# Side-chain swaps in a nanobody against a Pantoea DUF4222 protein

The surface this nanobody covers on its target, a DUF4222 domain-containing protein from Pantoea, consists of an exposed strand, a neighboring helix and their adjoining loops. Nothing here is measured: structures and binding outcomes alike are computed.

Target: MTKETDRLSQALLRRHGIGVRQKRIHFRGRDLLFQLRNARYDVFNGDRCIATVETNNIHDAIKQFKALDTPVEK

Starting binder: EVQLVESGGGLVQPGRSLTLSCAASGFPSRGYVNGWYRQAPGKQRELVAAIYLGATKYADSVKGRFTISRDNAKNSIYLQMNSLRPEDTALYYCAATYPGGGGRVTYWGQGTQVTVSS

Folding the sequences together gives this model.
């Protein structure tokens, strides 16, 4: 593969969510940072790591986190 | 028939370790959020740890000491408890919650007692 082909392949992977280093979302009143580390995401609320997701795909990480992070019902 | 059965509780000294096991039957635990909850006398039941697929979270009071895991082949959920403290004394429950639901637990286990005392 050429250097340009490698760059285009990596850009395509990132468009499909693979290898995205950081992503911020707003979820249930919190601004959360998803940070890629060693093929997994740490999820931060401020300085606190509140969850970890074993995937290198940001779309999968967000989906799994949202399913895990349910509100406490009274 | 759906069941969650906890085991591994006991009386241990502070600083020691225990492993709790939860055997699930009648449903595939992988399809649910699996959690460990605990309730000390006079206190509300609190979430200790939860796992869904590759995602995990922990109560602040147990981070770095407790580890939740799942063995899909055995349809079982585990809680490794290290560096136990008297404050960890409680009845520990295994639970399964429908993912993305309103937070209501779908299935509860019967509980296993953990007592940490000198």
């Amino acid at each position: 593969m050429t250097k340009e082909t490698d760059r285009l392949s990596q850009a395509l992977l990132r468009r499909h969510g693979i290898g995205v280093r950081q992503k911020r979302i707003h979820f249930r009143g919190r601004d959360l940072l998803f940070q890629l580390r060693n093929a997994r995401y740490d999820v931060f609320n401020g300085d606190r790591c509140i969850a970890t997701v074993e995937t290198n795909n940001i779309h999968d990480a967000i989906k799994q986190f949202k399913a895990l992070d349910t509100p406490v019902e009274k | 028939e759906v069941q969650l059965v906890e085991s591994g509780g006991g009386l241990v000294q502070p600083g020691r370790s225990l492993t709790l096991s939860c055997a699930a039957s009648g449903f595939p635990s992988r399809g649910y959020v699996n959690g460990w909850y605990r309730q000390a006398p006079g206190k509300q039941r609190e979430l200790v740890a939860a796992i869904y697929l590759g995602a995990t979270k922990y109560a602040d009071s147990v981070k770095g000491r407790f580890t939740i895991s799942r063995d899909n082949a055995k349809n079982s959920i585990y809680l490794q408890m290290n560096s136990l403290r008297p404050e960890d004394t409680a009845l520990y429950y295994c639970a399964a919650t429908y993912p993305g639901g309103g937070g209501r637990v779908t299935y509860w286990g019967q509980g296993t007692q953990v007592t940490v005392s000198s």

Numbering is sequential along each chain, with no antibody scheme. Residues belong to the binder unless marked as the target's.

At the start, CDR2 pairs its backbone with target T52 and E54 and rests against the helix at target Q64, A67 and L68. Each round is compared with the working design, the best so far.

## Round 1: A50->F + G102->R

A50 in CDR2 grazes target L68, while G102 in CDR3 brushes target P71 and E73. The variant is predicted to bind much less strongly, and the start is retained. No reliable pose emerges. Either larger side chain could crowd the interface, but their effects cannot be separated.

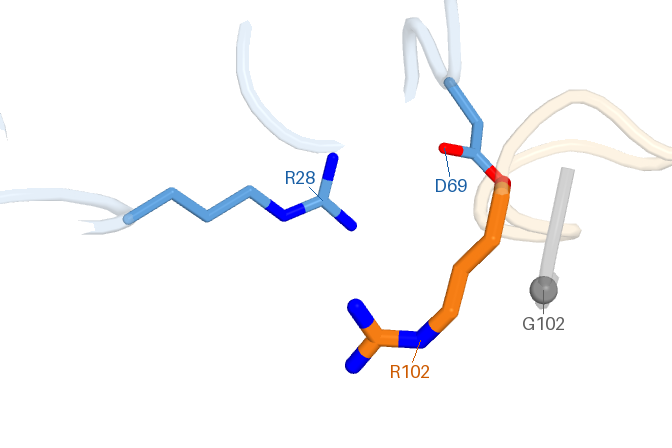
G102->R is shown with target R28 and D69, with the old residue gray, the new one orange and target residues blue. In every panel, a dashed line is a polar contact in that particular model; a bond that most other predictions lack is treated as absent in the text.

## Round 2: R104->H

R104 in CDR3 makes only glancing contact with target E73. In predicted binding, this variant is about level with the working design, and it is not kept. Histidine finds no lasting partner, suggesting that arginine's charge contributes little at this stage.

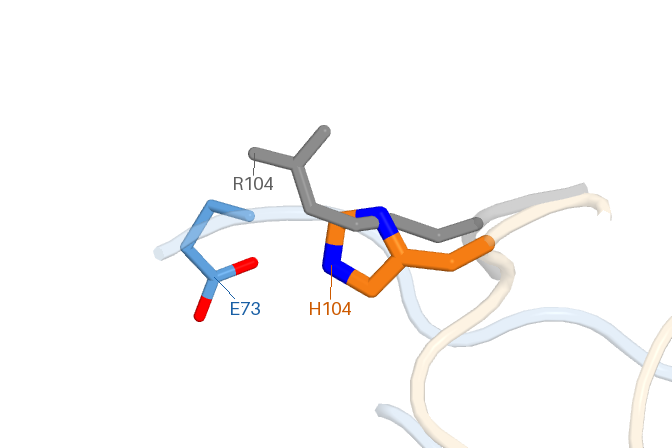
R104->H is shown with target E73.

## Round 3: T56->D

Aspartate replaces T56 in CDR2, whose backbone hydrogen-bonds to that of target T52. The predicted outcome for binding is a large decline, with no dependable pose. Aspartate generally suits strands poorly, so it may disturb this pairing.

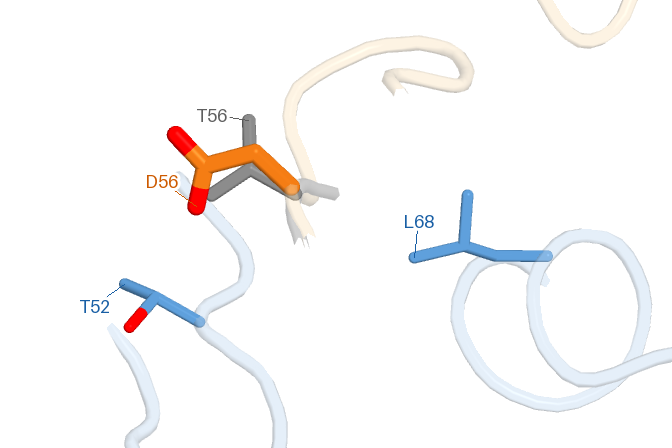
T56->D is laid onto the earlier pose, with target T52 and L68.

## Round 4: G54->H + T56->D

The backbone of G54 in CDR2 bonds to target E54 and Q64, and T56 pairs with target T52. This variant is expected to bind far less strongly. It cannot be placed reliably, but aspartate alone has that effect, so we learn little about histidine.

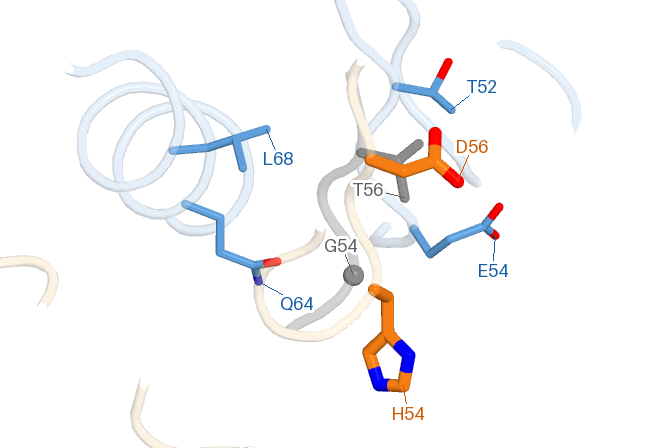
G54->H + T56->D is laid onto the earlier pose, with target T52, E54, Q64 and L68.

## Round 5: K57->V

K57 in CDR2 lies against target A51 and L68, hydrogen-bonds to the latter's backbone and forms a salt bridge with target D69. Valine makes the modelled binding much looser, and no clear pose results. Short and nonpolar, it lacks both the reach and the amino group that these contacts seem to need.

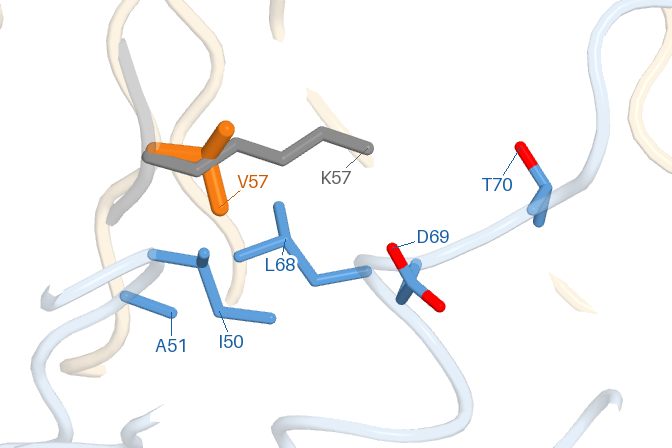
K57->V is overlaid on the earlier pose, with target I50, A51, L68, D69 and T70.

## Round 6: K57->W

Tryptophan replaces the same lysine beside target A51, L68 and D69. The computed outcome is a steep decline, with the placement unresolved. Aromatic bulk apparently cannot substitute for a flexible chain with a charged tip.

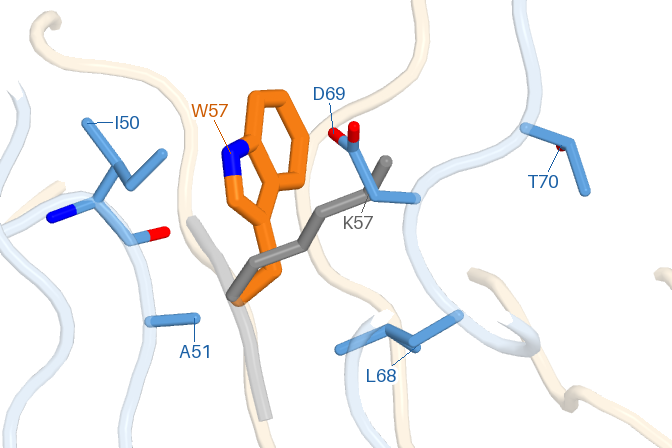
K57->W is overlaid on the earlier pose, with target I50, A51, L68, D69 and T70.

## Round 7: V33->Y

V33 in CDR1 makes a nonpolar contact with target L68. The tyrosine variant is predicted to bind much less strongly, leaving the start as the working design. It has no trustworthy pose, perhaps because the ring does not fit this docking arrangement.

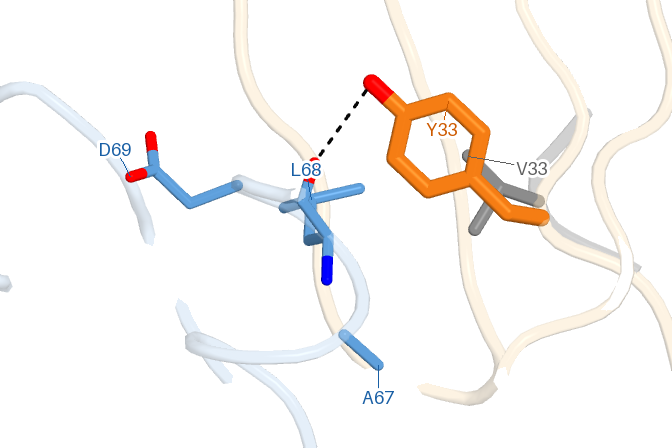
V33->Y is shown with target A67, L68 and D69.

## Round 8: G54->Y + G103->E

G54 meets target E54 and Q64 through backbone bonds, and G103 in CDR3 skims target T70 and P71. Computed binding is tighter than for the working design, and both swaps carry forward.

Y54 preserves the backbone bonds and lays its ring against target E54 and Q64. E103 contacts target P71, and A55 gains a backbone hydrogen bond to target Q64. The added packing plausibly helps, though neither swap can be credited alone.

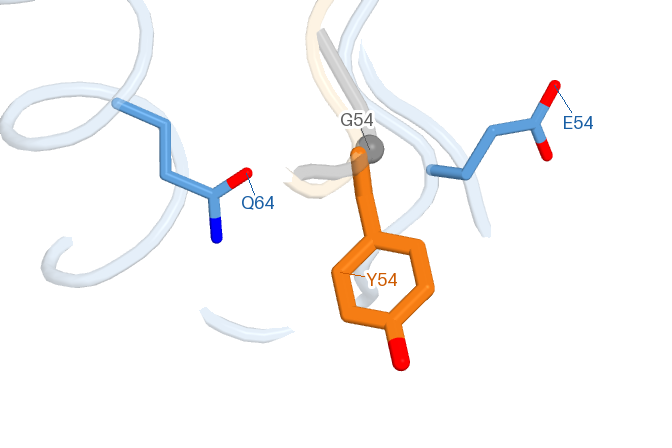
G54->Y is shown with target E54 and Q64.

## Round 9: A55->S + R104->I

A55 in CDR2 nestles among target V53, Q64 and L68, whereas R104 just reaches target E73. The predicted outcome is a large decline, without a credible pose. A hydroxyl may be costly in that mostly nonpolar niche, although isoleucine could also contribute.

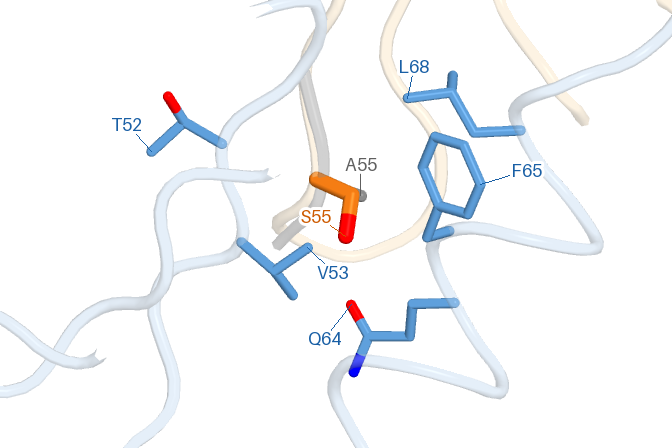
A55->S is laid onto the earlier pose, with target T52, V53, Q64, F65 and L68.

## Round 10: E103->P

E103 rests against target P71. The proline variant is predicted to bind more strongly and becomes the working design.

P103 itself has no persistent contact. Elsewhere, V33 meets target A67, A50 meets target L68, and R104 bonds to the backbone of target A67, while Y52 leaves target L68. Proline restricts backbone motion, so it may help by shaping CDR3.

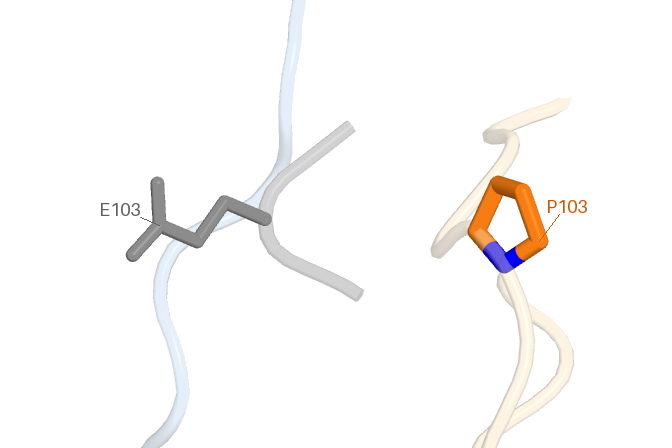
E103->P is shown with the old binder laid onto the new pose and no target residue close enough to draw.

## Round 11: K57->N

K57 now touches target A51 and L68 and pairs with target D69. With asparagine, binding is expected to be far looser, and no pose is convincing. The amide can donate hydrogen bonds, but is likely too short, and it carries no charge.

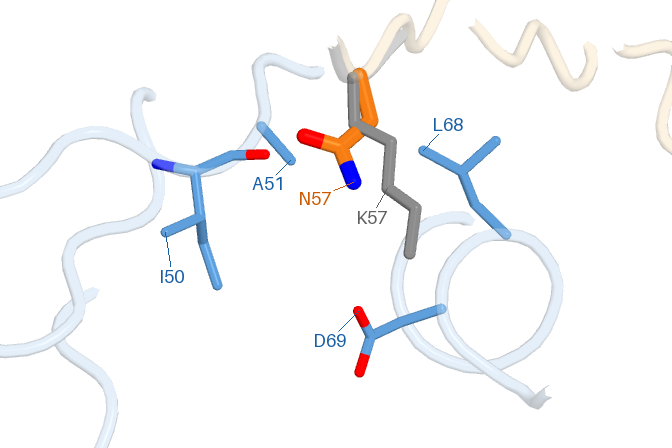
K57->N is overlaid on the earlier pose, with target I50, A51, L68 and D69.

## Round 12: V33->Y

This swap returns with V33 now touching target A67 and L68. The expected outcome is essentially no change, and valine stays. The binder adopts a different pose in which Y33 has no stable contact, so the tie does not show that tyrosine fits valine's niche.

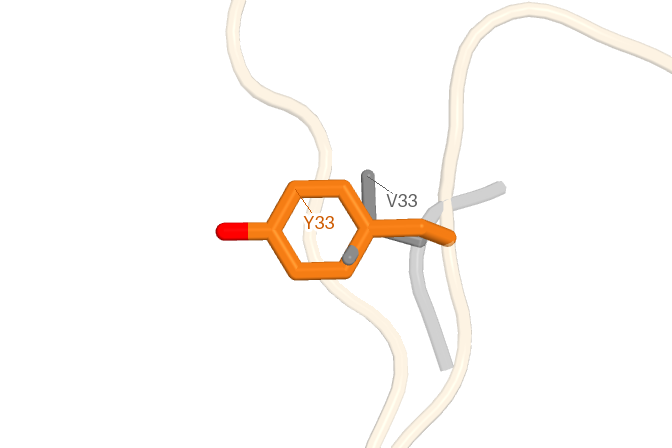
V33->Y is shown with the old binder laid onto the new pose and no target residue within drawing range.

## Round 13: T56->V + T106->N

T56 bonds to target T52 through both backbone and side chain, while T106 in CDR3 grazes target V72 and E73. The variant is predicted to bind less strongly and is dropped.

V56 retains only the backbone bond, and N106 has no consistent partner. Y52 regains target L68, but V33 loses target A67, and R104 loses target A67 and T70. Either swap could underlie these shifts.

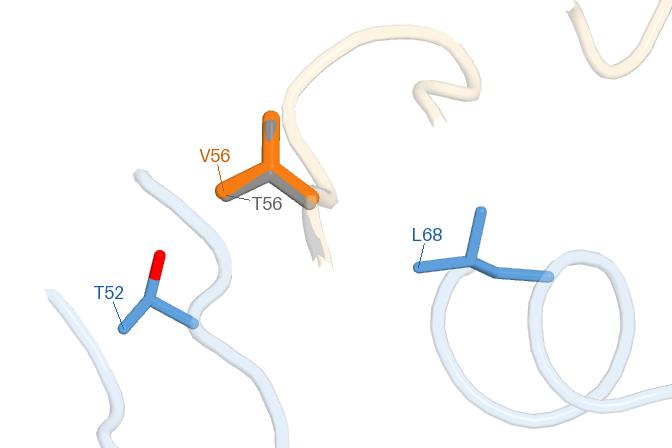
T56->V is shown with target T52 and L68.

## Round 14: L53->E

L53 in CDR2 leans on target Q64. Glutamate makes the predicted binding tighter, and it joins the working design.

E53 keeps that contact. Y52, P99 and R104 gain packing against target L68, A67 and P71, respectively, while the contacts gained in round 10 disappear. A polar side chain may suit the neighboring glutamine better, but the contacts do not settle the reason.

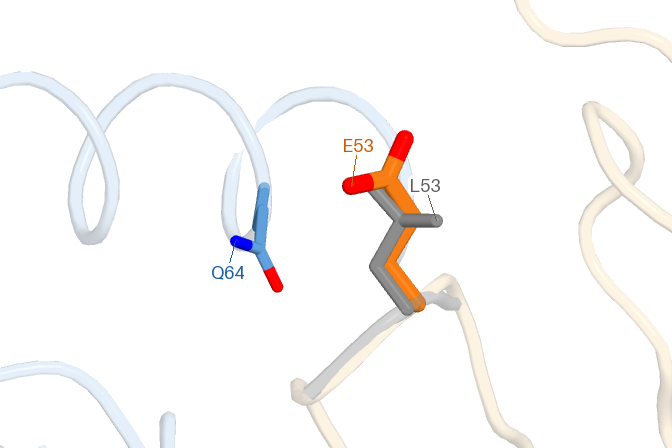
L53->E is shown with target Q64.

## Round 15: K57->H

K57 still lies against target A51 and L68 and bonds to the latter's backbone, though its salt bridge is now absent. The modelled outcome for histidine is a large decline, with no reliable placement. Lysine's value thus seems to extend beyond the salt bridge, to its reach and shape.

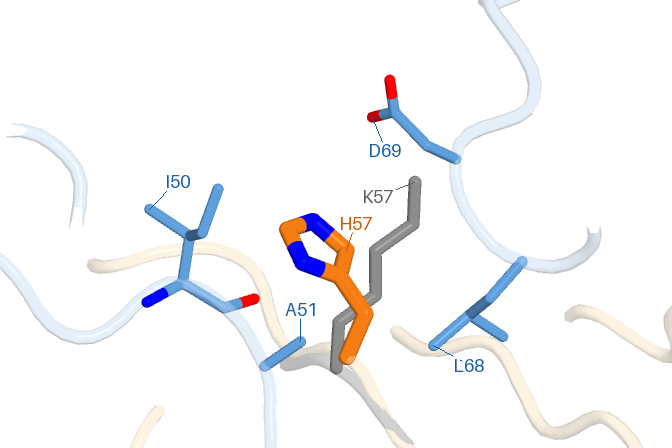
K57->H is shown with target I50, A51, L68 and D69.

## Round 16: T56->S

T56 engages target T52 with its backbone and its hydroxyl. The serine variant is expected to bind about as strongly, and threonine stays. S56 keeps only the backbone pairing, which suggests that the side-chain bond is dispensable.

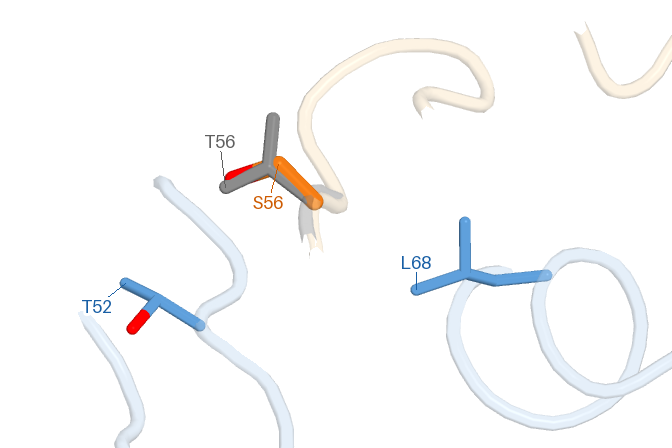
T56->S is shown with target T52 and L68.

## Round 17: T56->V + T106->V

T56 pairs with target T52, while T106 now sits against target V72 and E73 and hydrogen-bonds to the latter. The double swap gives looser computed binding than the working design and is set aside.

V56 keeps its backbone bond, and V106 touches only target V72. Y37 and W108 lose target V72 and P99 loses target A67, although T97 reaches target V72 and E53 bonds to target Q64. K63 also nears the like-charged target R48. Since serine gives up the side-chain bond at 56 without apparent cost, the losses around 106 are a plausible cause, but neither valine is tested alone.

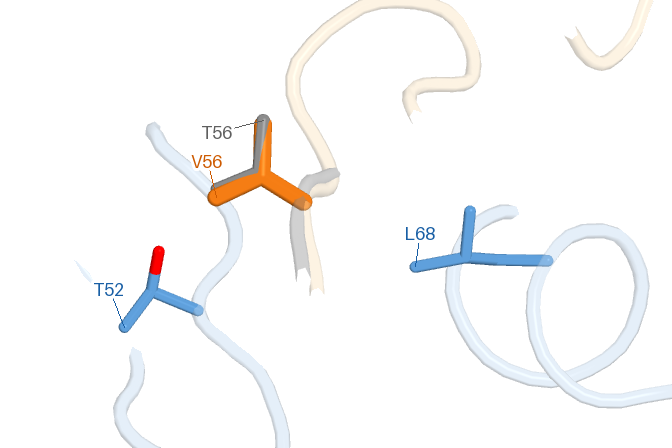
T56->V appears beside target T52 and L68.

## Round 18: Y54->W + A55->G

Y54 bonds to target E54 and Q64, and A55 fills the space among target V53, Q64 and L68. The predicted outcome is a decline, and neither swap is kept. The pose changes, leaving both new residues without lasting contacts. A larger ring, a more flexible backbone or both may unseat CDR2.

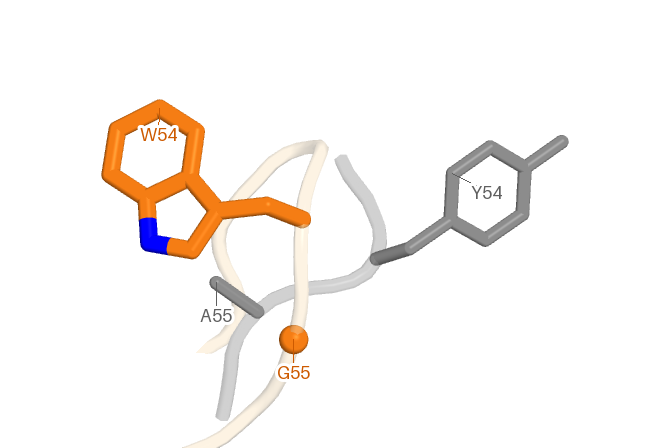
Y54->W + A55->G is shown with the old binder laid onto the new pose and no target residue near enough to draw.

## The final design: L53->E + G54->Y + G103->P

The best design comes from round 14. It has a confidently modelled interface and is predicted to bind far more strongly than the start.

Final binder: EVQLVESGGGLVQPGRSLTLSCAASGFPSRGYVNGWYRQAPGKQRELVAAIYEYATKYADSVKGRFTISRDNAKNSIYLQMNSLRPEDTALYYCAATYPGGGPRVTYWGQGTQVTVSS

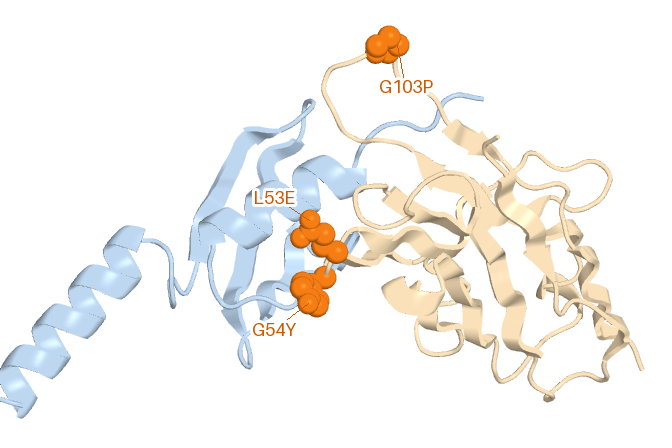
The whole complex shows the target in pale blue, the binder in pale orange and side chains that differ from the start as orange spheres.

## What this target wants from a binder

The predictions favor a CDR2 that pairs its backbone with target T52 and E54 while covering the helix at target Q64, A67 and L68. That means glutamate over leucine at 53, threonine or serine at 56, and long, flexible lysine at 57. An aromatic tyrosine at 54 and a small alanine at 55 also appear suitable, though both are tested only in paired swaps.

Around this core, V33 and Y52 cover target L68, and framework D60 forms a salt bridge with target R48. Proline is favored at 103, perhaps for loop shape. R104, polar T106 and the framework aromatics Y37 and W108 hold the target loop from P71 to E73.

The predictions argue against aspartate at 56 and every tested replacement of K57. They also suggest caution with added bulk at 33, 50 or 102 and with replacing A55 or T106, though that evidence depends on the surrounding sequence or on paired swaps.